Interviewer: The target is a cell wall-binding protein from Erwiniaceae, with this sequence: MNKVSTVAVLCLAVLLTGCDSEPSSSEIQKAMQDNIDHTNQQARQRFGENSKDMLTTLNKAEKVSCKESEAKGTYLCKVNTDITLPFMGEKQTVAEFKFTKSNGNWKVSP

The starting design is an 80-residue minibinder: GIYIMNLELEDPDGNMVKLTVEAEPKPTGIALRFKYKGQNFEALVNNGTVTLKLGDKSVTRKYDGRPIMAHILELAKELQ

Predicted complex (target, then binder):
Amino acid sequence: MNKVSTVAVLCLAVLLTGCDSEPSSSEIQKAMQDNIDHTNQQARQRFGENSKDMLTTLNKAEKVSCKESEAKGTYLCKVNTDITLPFMGEKQTVAEFKFTKSNGNWKVSP
Amino acid sequence: GIYIMNLELEDPDGNMVKLTVEAEPKPTGIALRFKYKGQNFEALVNNGTVTLKLGDKSVTRKYDGRPIMAHILELAKELQ
């Protein structure tokens, strides 16, 4: 009846590592959109009424996979993208981007 | 300051080319300057029209909904 060996020591580890999860698809989309919005703001400031041809549109960004990079809090993710670039038209491709979490927000770099 | 774009695309000969394109606002549109096949081109993009210059040569065309930069490289081939 009494096989209560205890031991429970294990449940701790799960909570200690929860902050290193990879970005979700929606977090990837937001990080890429934020980067593009920043670039578009610069284009609007520089080109004024002619800026519409200088804008980038993110039509789709869906996570395909991520893997942890050597730096903590940084992931290399393949993303299925559909992007309209200035003067280049719409282009759909799967590309790899680096995502780094800083102050609760993901930032993308090439 | 000059707005710089680094573009990669297939040219009319089927080669992948990388272009560093300087963009400048003009009263009449957007000026694009780039080097392609060793030559310096300047394009003015305005309201559906592209004027491409190479030295004293120029051509003006209305673009037809294709990506503008691909159309510009086809015009560059015409000017040689």
């Amino acid at each position: 009846m009494n096989k209560v060996s205890t031991v429970a020591v294990l449940c701790l580890a799960v909570l200690l590592t929860g902050c290193d999860s990879e970005p979700s698809s929606s977090e990837i989309q937001k990080a890429m959109q934020d980067n593009i919005d920043h670039t578009n703001q610069q284009a609007r400031q520089r080109f004024g009424e002619n800026s519409k041809d200088m804008l980038t549109t993110l039509n789709k960004a869906e996570k395909v996979s991520c893997k942890e990079s050597e730096a903590k809090g940084t992931y290399l993710c393949k993303v299925n993208t559909d992007i309209t670039l200035p003067f280049m038209g719409e282009k759909q491709t799967v590309a790899e981007f680096k995502f780094t979490k800083s102050n609760g927000n993901w930032k993308v770099s090439p | 300051g000059i707005y710089i774009m680094n573009l990669e695309l297939e040219d009319p000969d089927g080669n992948m080319v990388k272009l560093t394109v300087e963009a400048e606002p003009k009263p009449t549109g957007i000026a694009l300057r780039f080097k392609y096949k060793g030559q310096n081109f300047e394009a003015l993009v305005n309201n559906g029209t592209v004027t491409l210059k190479l030295g004293d040569k120029s051509v003006t065309r209305k673009y037809d909904g294709r990506p503008i930069m691909a159309h510009i490289l086809e015009l560059a081939k015409e000017l040689q």

How does it sit on the target?

Designer: It has no reliably predicted position there, so none of its contacts can be trusted. All structures and changes in binding here are computed, not measured in a laboratory. Each variant is made from the best design so far, the incumbent, and compared with it.

Interviewer: What does Asn46→His do, in the binder's fourth strand?

Designer: It is predicted to stabilize the complex, and the variant becomes the incumbent. The binder now adopts a well-defined pose. Yet His46 makes no lasting contact with the target, so its contacts don't explain the gain.

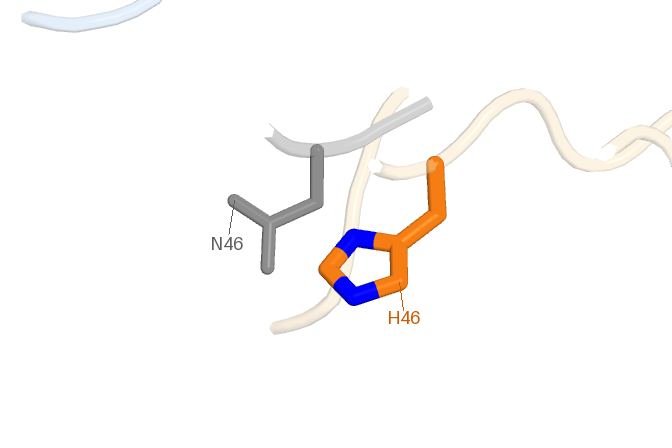
Asn46→His, with the old side chain in gray and the new in orange; target residues, blue in these close-ups, are too distant to appear here. Throughout, dashed lines are the polar contacts of just the one model drawn; a bond that most other predictions lack is treated as absent in the text.

Interviewer: How about Ile68→Val in a loop, with Met69→Trp in the adjoining helix?

Designer: That variant underperforms in silico and is dropped. In the incumbent, both residues form backbone hydrogen bonds with the backbone of target Phe87, while Ile68 rests against Phe87 and Met69 against target Met88. After the mutations, the pose is uncertain. A shorter valine or a bulky tryptophan might upset that close backbone pairing.

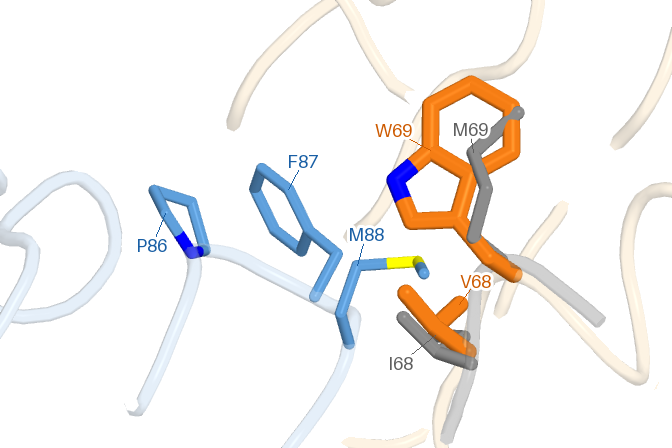
Ile68→Val and Met69→Trp, laid onto the earlier pose beside target Pro86, Phe87 and Met88.

Interviewer: And Glu8→Asp in the first strand, with Pro25→Arg in the second?

Designer: The prediction is essentially unchanged, so the incumbent stays. Asp8 keeps the negative charge and, like glutamate, only grazes target Met88 and Lys91. Arg25 lies against target Phe47 as proline does, perhaps using the nonpolar stretch of its side chain.

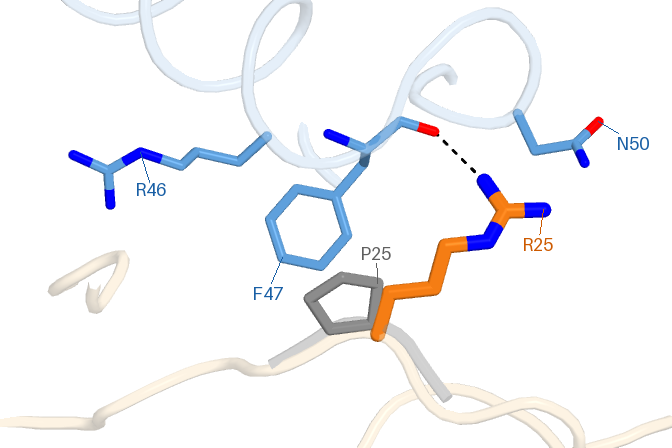
Pro25→Arg with target Arg46, Phe47 and Asn50.

Interviewer: What happens with Tyr3→Asn, in the first strand, and Pro25→Asp?

Designer: Together they are predicted to destabilize the complex, and neither is kept. Binder Tyr3 covers target Gln42, Ala43, Arg46, Phe47 and Met54, and Pro25 also meets Phe47. The variant has no dependable placement. Short polar side chains are plausibly poor partners for phenylalanine and methionine, though either mutation could be responsible.

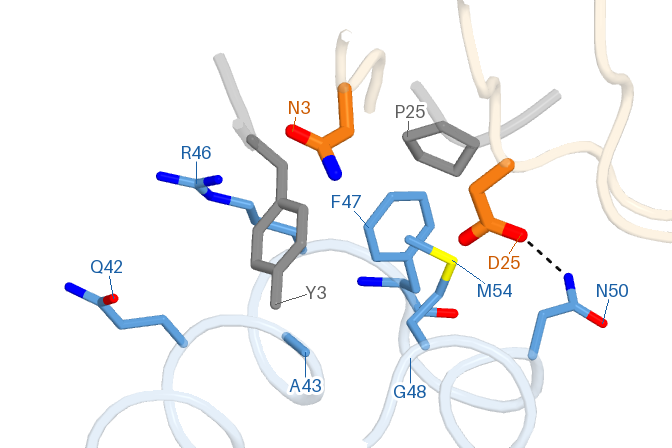
Tyr3→Asn and Pro25→Asp with target residues including Arg46, Phe47 and Met54.

Interviewer: What about Tyr3→Val, with Gly1→Gln at the binder's N-terminus?

Designer: This pair outperforms the incumbent in silico and is carried forward. Val3 retains the packing against target Arg46, Phe47 and Met54 while giving up Gln42 and Ala43. Gly1's backbone hydrogen bond to Arg46 gives way to a glancing contact from Gln1, and binder Met5 loses its packing against target Pro86. Those losses don't explain an improvement. Valine is nonpolar and suits strands, which may help, but its effect isn't isolated.

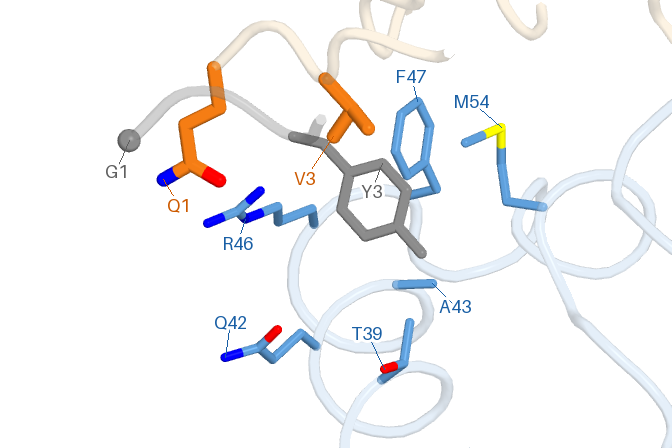
Tyr3→Val and Gly1→Gln with target residues including Gln42, Ala43, Arg46, Phe47 and Met54.

Interviewer: How does Glu8→Lys fare?

Designer: It underperforms in silico, so Glu8 stays. Glutamate just brushes target Met88, and lysine brushes both Met88 and Lys91. Elsewhere, binder Gln1 gains packing against target Arg46, but the backbone of binder Lys26 loses its hydrogen bond to target Asn50. That loss may matter, as may a positive charge near Lys91, which would fit the tolerance for aspartate here.

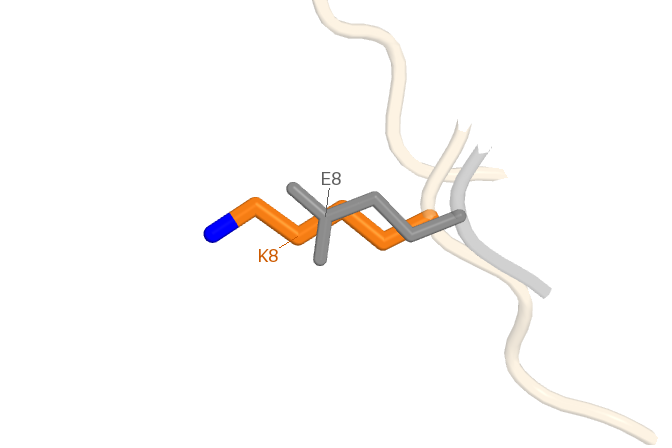
Glu8→Lys, with no target residue near enough to be drawn.

Interviewer: Take Gln1→His together with Met5→Ala, in the first strand.

Designer: They are predicted to destabilize the complex severely, and both are discarded. Gln1 hardly reaches target Arg46, whereas Met5 sits against target Phe87. With both replaced, the binder has no settled pose. I suspect alanine is too short to reach the aromatic ring, although histidine may contribute to the loss.

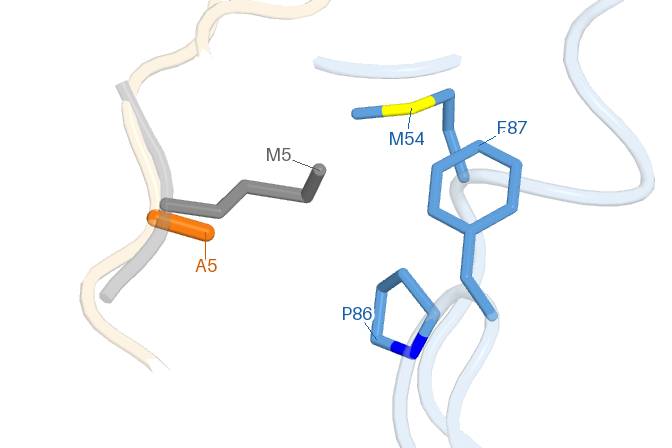
Met5→Ala, overlaid on the earlier pose with target Met54, Pro86 and Phe87.

Interviewer: What does Glu24→Val do in the second strand?

Designer: It comes out about level in silico and isn't adopted. Either side chain only skims target Phe47, and neighbouring binder Pro25 loses its packing against target Arg46. A nonpolar residue probably offers little where it covers so little of the target.

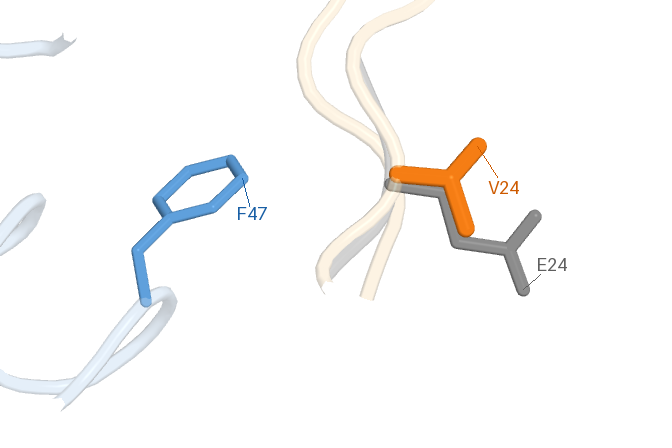
Glu24→Val beside target Phe47.

Interviewer: And Gly29→Ser, in the third strand?

Designer: That variant underperforms by a wide margin in silico, so glycine remains. Gly29 makes only faint contact with target Asn50, yet with serine the pose becomes unreliable. So light a contact doesn't account for the loss. There may be no room for a side chain, or the backbone may need a conformation that glycine adopts more easily.

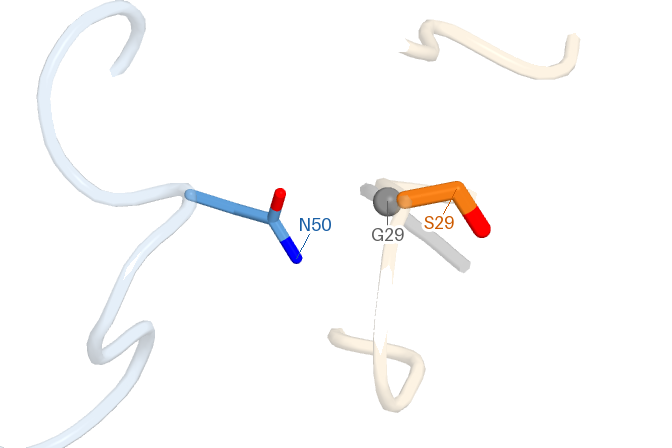
Gly29→Ser beside target Asn50.

Interviewer: What comes of Pro67→Thr in the loop, with Met69→Tyr in the helix?

Designer: A large destabilization is predicted, and the incumbent stands. Pro67 lies against target Met88 and Gly89. Met69 packs against target Phe87 and Met88 and forms its backbone hydrogen bond with Phe87. The variant cannot be placed with confidence. Both variants with an aromatic residue at 69 lose their pose, suggesting that a ring fits poorly, but each also carries a loop mutation.

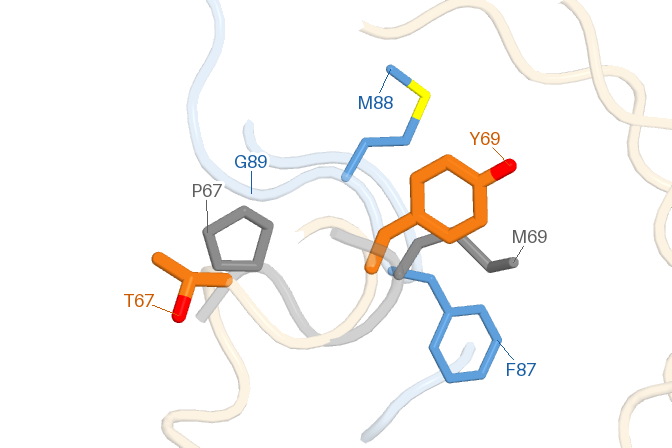
Pro67→Thr and Met69→Tyr with target Phe87, Met88 and Gly89.

Interviewer: How about Leu7→Ile, in the first strand, with Pro25→Leu?

Designer: In silico the pair underperforms badly, so it is set aside. Leu7 normally meets target Met88, and Pro25 meets target Arg46 and Phe47, but no clear arrangement emerges for the variant. Both replacements are nonpolar, so shape is a likelier problem than polarity: isoleucine branches nearer the backbone, and leucine lacks proline's constraining ring.

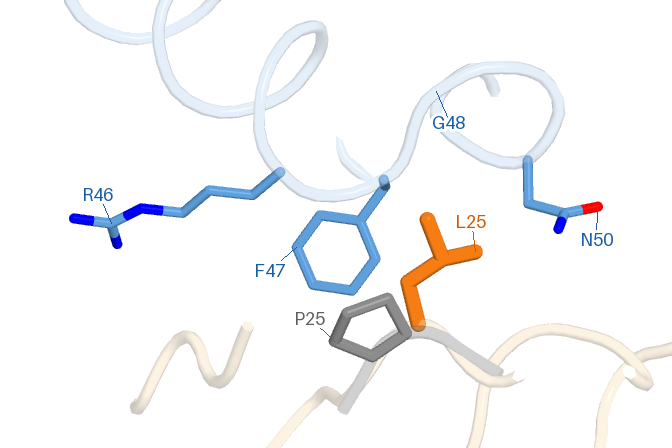
Pro25→Leu, laid onto the earlier pose with target Arg46, Phe47, Gly48 and Asn50.

Interviewer: And Pro25→Val with Ile30→Met, in the third strand?

Designer: These are predicted to destabilize the complex greatly, and neither goes forward. Beyond Pro25's contacts with target Arg46 and Phe47, Ile30 touches target Phe47, Asn50, Met54 and Phe87, linking the helical patch to the Phe87 loop. The variant's pose is unresolved. Flexible methionine may fill that central space less well, though the change at 25 could also be the cause.

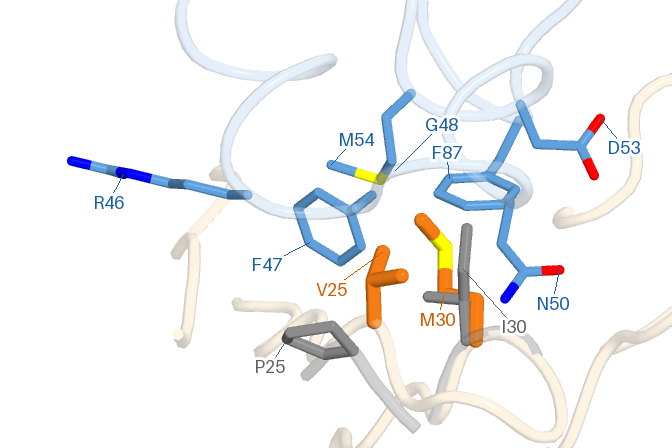
Pro25→Val and Ile30→Met, overlaid on the earlier pose with target residues including Phe47, Asn50, Met54 and Phe87.

Interviewer: What about Ala23→Gln in the second strand, with Arg66→Glu in the loop?

Designer: The variant falls far below the incumbent in silico and is rejected. Ala23 tucks against target Phe47 and Met54, while Arg66 has no persistent partner on the target. With both mutations, there is no trustworthy pose. Glutamine may be too large and polar for alanine's nonpolar niche, but the charge reversal at 66 cannot be cleared of blame.

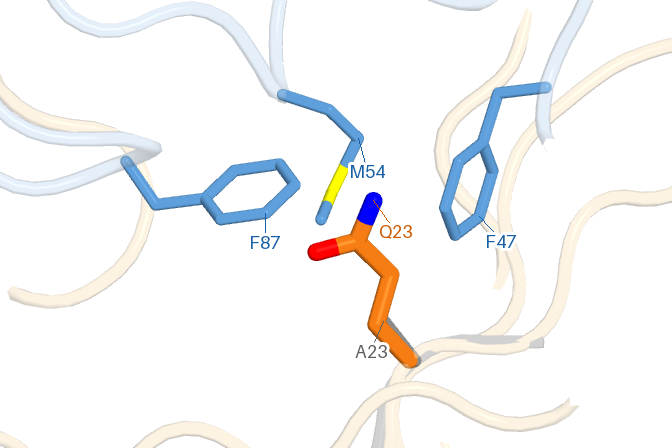
Ala23→Gln, laid onto the earlier pose with target Phe47, Met54 and Phe87.

Interviewer: What happens with Gln1→Asp and Ile68→Thr?

Designer: They are predicted to stabilize the complex substantially, making this the new incumbent. Asp1 gives up glutamine's slight contact with target Arg46. Thr68 still packs against target Phe87, though without isoleucine's backbone hydrogen bond. Nearby, binder Arg66 now lies against target Asp53 and hydrogen-bonds to the backbones of Lys52 and Asp53. Binder Pro67 loses its packing against target Met88, and Met69 its packing against Phe87 and Met88.

The loop seems to trade some nonpolar contact for an arginine anchor, and arginine is a good hydrogen-bond donor for backbone carbonyls. Thr68 is closer along the chain to that rearrangement, but neither mutation can take the credit alone.

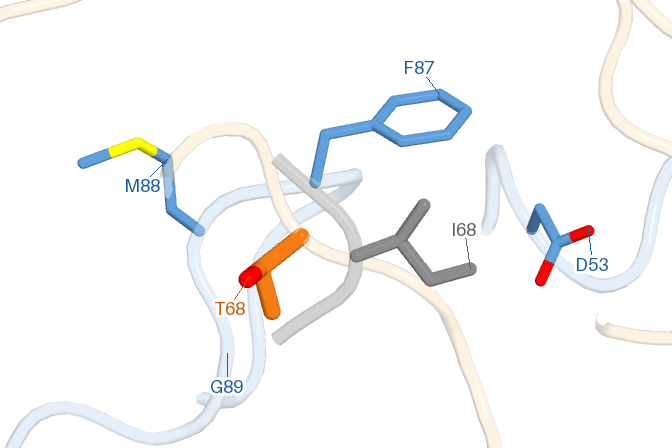
Ile68→Thr with target Asp53, Phe87, Met88 and Gly89.

Interviewer: How do Pro25→Gln and Thr68→Ser fare?

Designer: They underperform in silico, so Pro25 and Thr68 stay. Where proline packs against target Arg46 and Phe47, Gln25 packs against Phe47 and Asn50, hydrogen-bonding to Asn50 and to Phe47's backbone. Ser68, lacking threonine's methyl group, scarcely reaches target Phe87. Binder Val3 loses target Met54, and binder Arg66 loses both its hydrogen bond to the backbone of target Lys52 and a salt bridge with Asp53. The new hydrogen bonds apparently don't repay those losses.

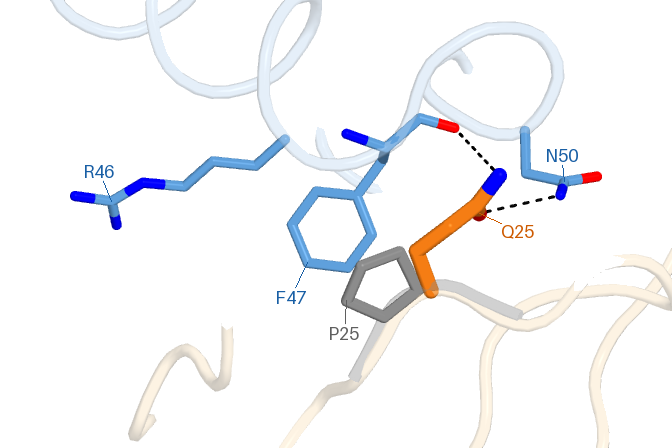
Pro25→Gln with target Arg46, Phe47 and Asn50.

Interviewer: What does Leu32→Met do, in the third strand?

Designer: It makes no appreciable predicted difference, and the incumbent keeps leucine. Both side chains rest against target Phe87. They are nonpolar and similar in size, which probably lets one stand in for the other.

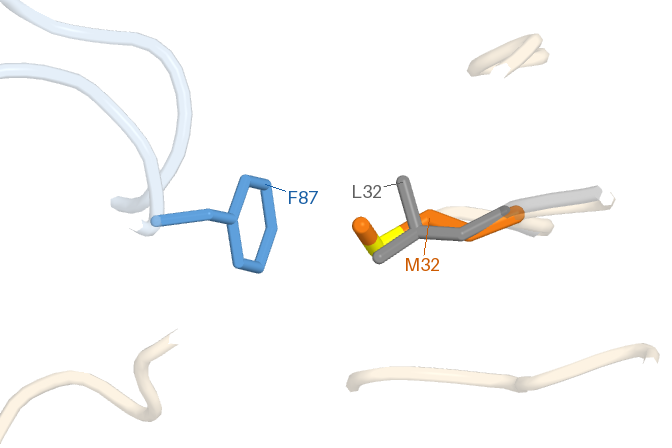
Leu32→Met beside target Phe87.

Interviewer: And Leu32→Ile with Pro67→Tyr?

Designer: That combination is predicted to destabilize the complex and isn't retained. Ile32 keeps the contact with target Phe87. Pro67 only brushes target Asp53 and Phe87, whereas Tyr67 packs against both and hydrogen-bonds to Asp53. Binder Met5, Arg66 and Thr68 also gain packing against target Met54, Thr84 and Met88, respectively. However, binder Val45 loses Phe87, and Arg66 loses its hydrogen bonds to the backbones of target Lys52 and Asp53. Tyrosine may displace the arginine from a more valuable position, though isoleucine's share is unknown.

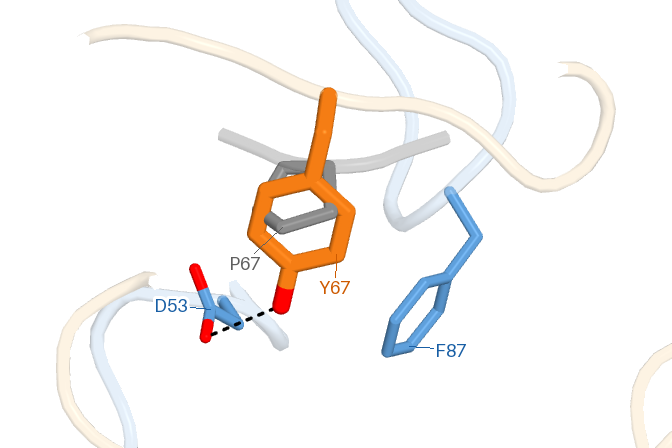
Pro67→Tyr with target Asp53 and Phe87.

Interviewer: Which design ranks best overall?

Designer: The one carrying Gly1→Asp, Tyr3→Val, Asn46→His and Ile68→Thr relative to the start. It far outperforms the starting design in silico and has a confidently predicted interface. Its sequence is: DIVIMNLELEDPDGNMVKLTVEAEPKPTGIALRFKYKGQNFEALVHNGTVTLKLGDKSVTRKYDGRPTMAHILELAKELQ

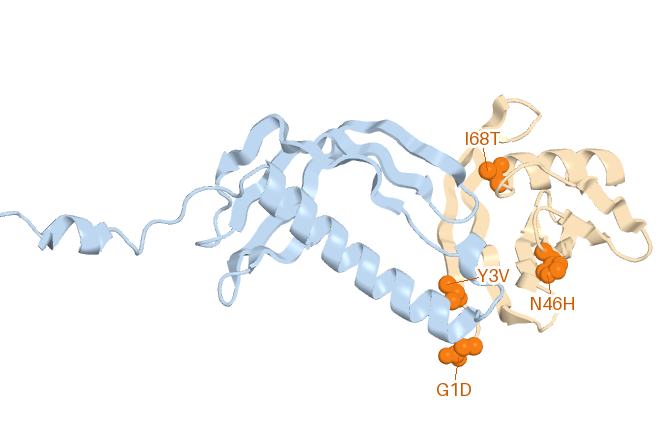
The whole final complex, with the target in pale blue, the binder in pale orange and the side chains that differ from the start as orange spheres.

Interviewer: So what does this target want from a binder?

Designer: The predictions favor closely fitted nonpolar side chains over two patches. Compact binder residues Val3, Ala23, Pro25 and Ile30 cover the target's helical patch around Phe47 and Met54. Binder Met5, Leu32, Val45 and Thr68 surround target Phe87, with Leu7 against target Met88. Methionine also serves at 32, and arginine appears tolerated at 25.

Around that packing, they favor polar anchors. The backbones of binder Lys26 and Met69 hydrogen-bond to target Asn50 and Phe87, respectively. Binder Arg66 bonds to the backbones of target Lys52, Asp53 and Leu55 and forms a salt bridge with Asp53. They also favor keeping binder His46 and Gly29, for reasons the contacts leave open.

The clearest things to avoid in the binder are serine at 29 and lysine at 8. Paired mutations argue more tentatively against short polar residues at 3, alanine at 5, a large polar residue at 23, methionine at 30 and aromatic rings at 69. Extra contacts elsewhere are not predicted to pay when the Arg66 anchor and the packing around target Phe87 loosen in exchange.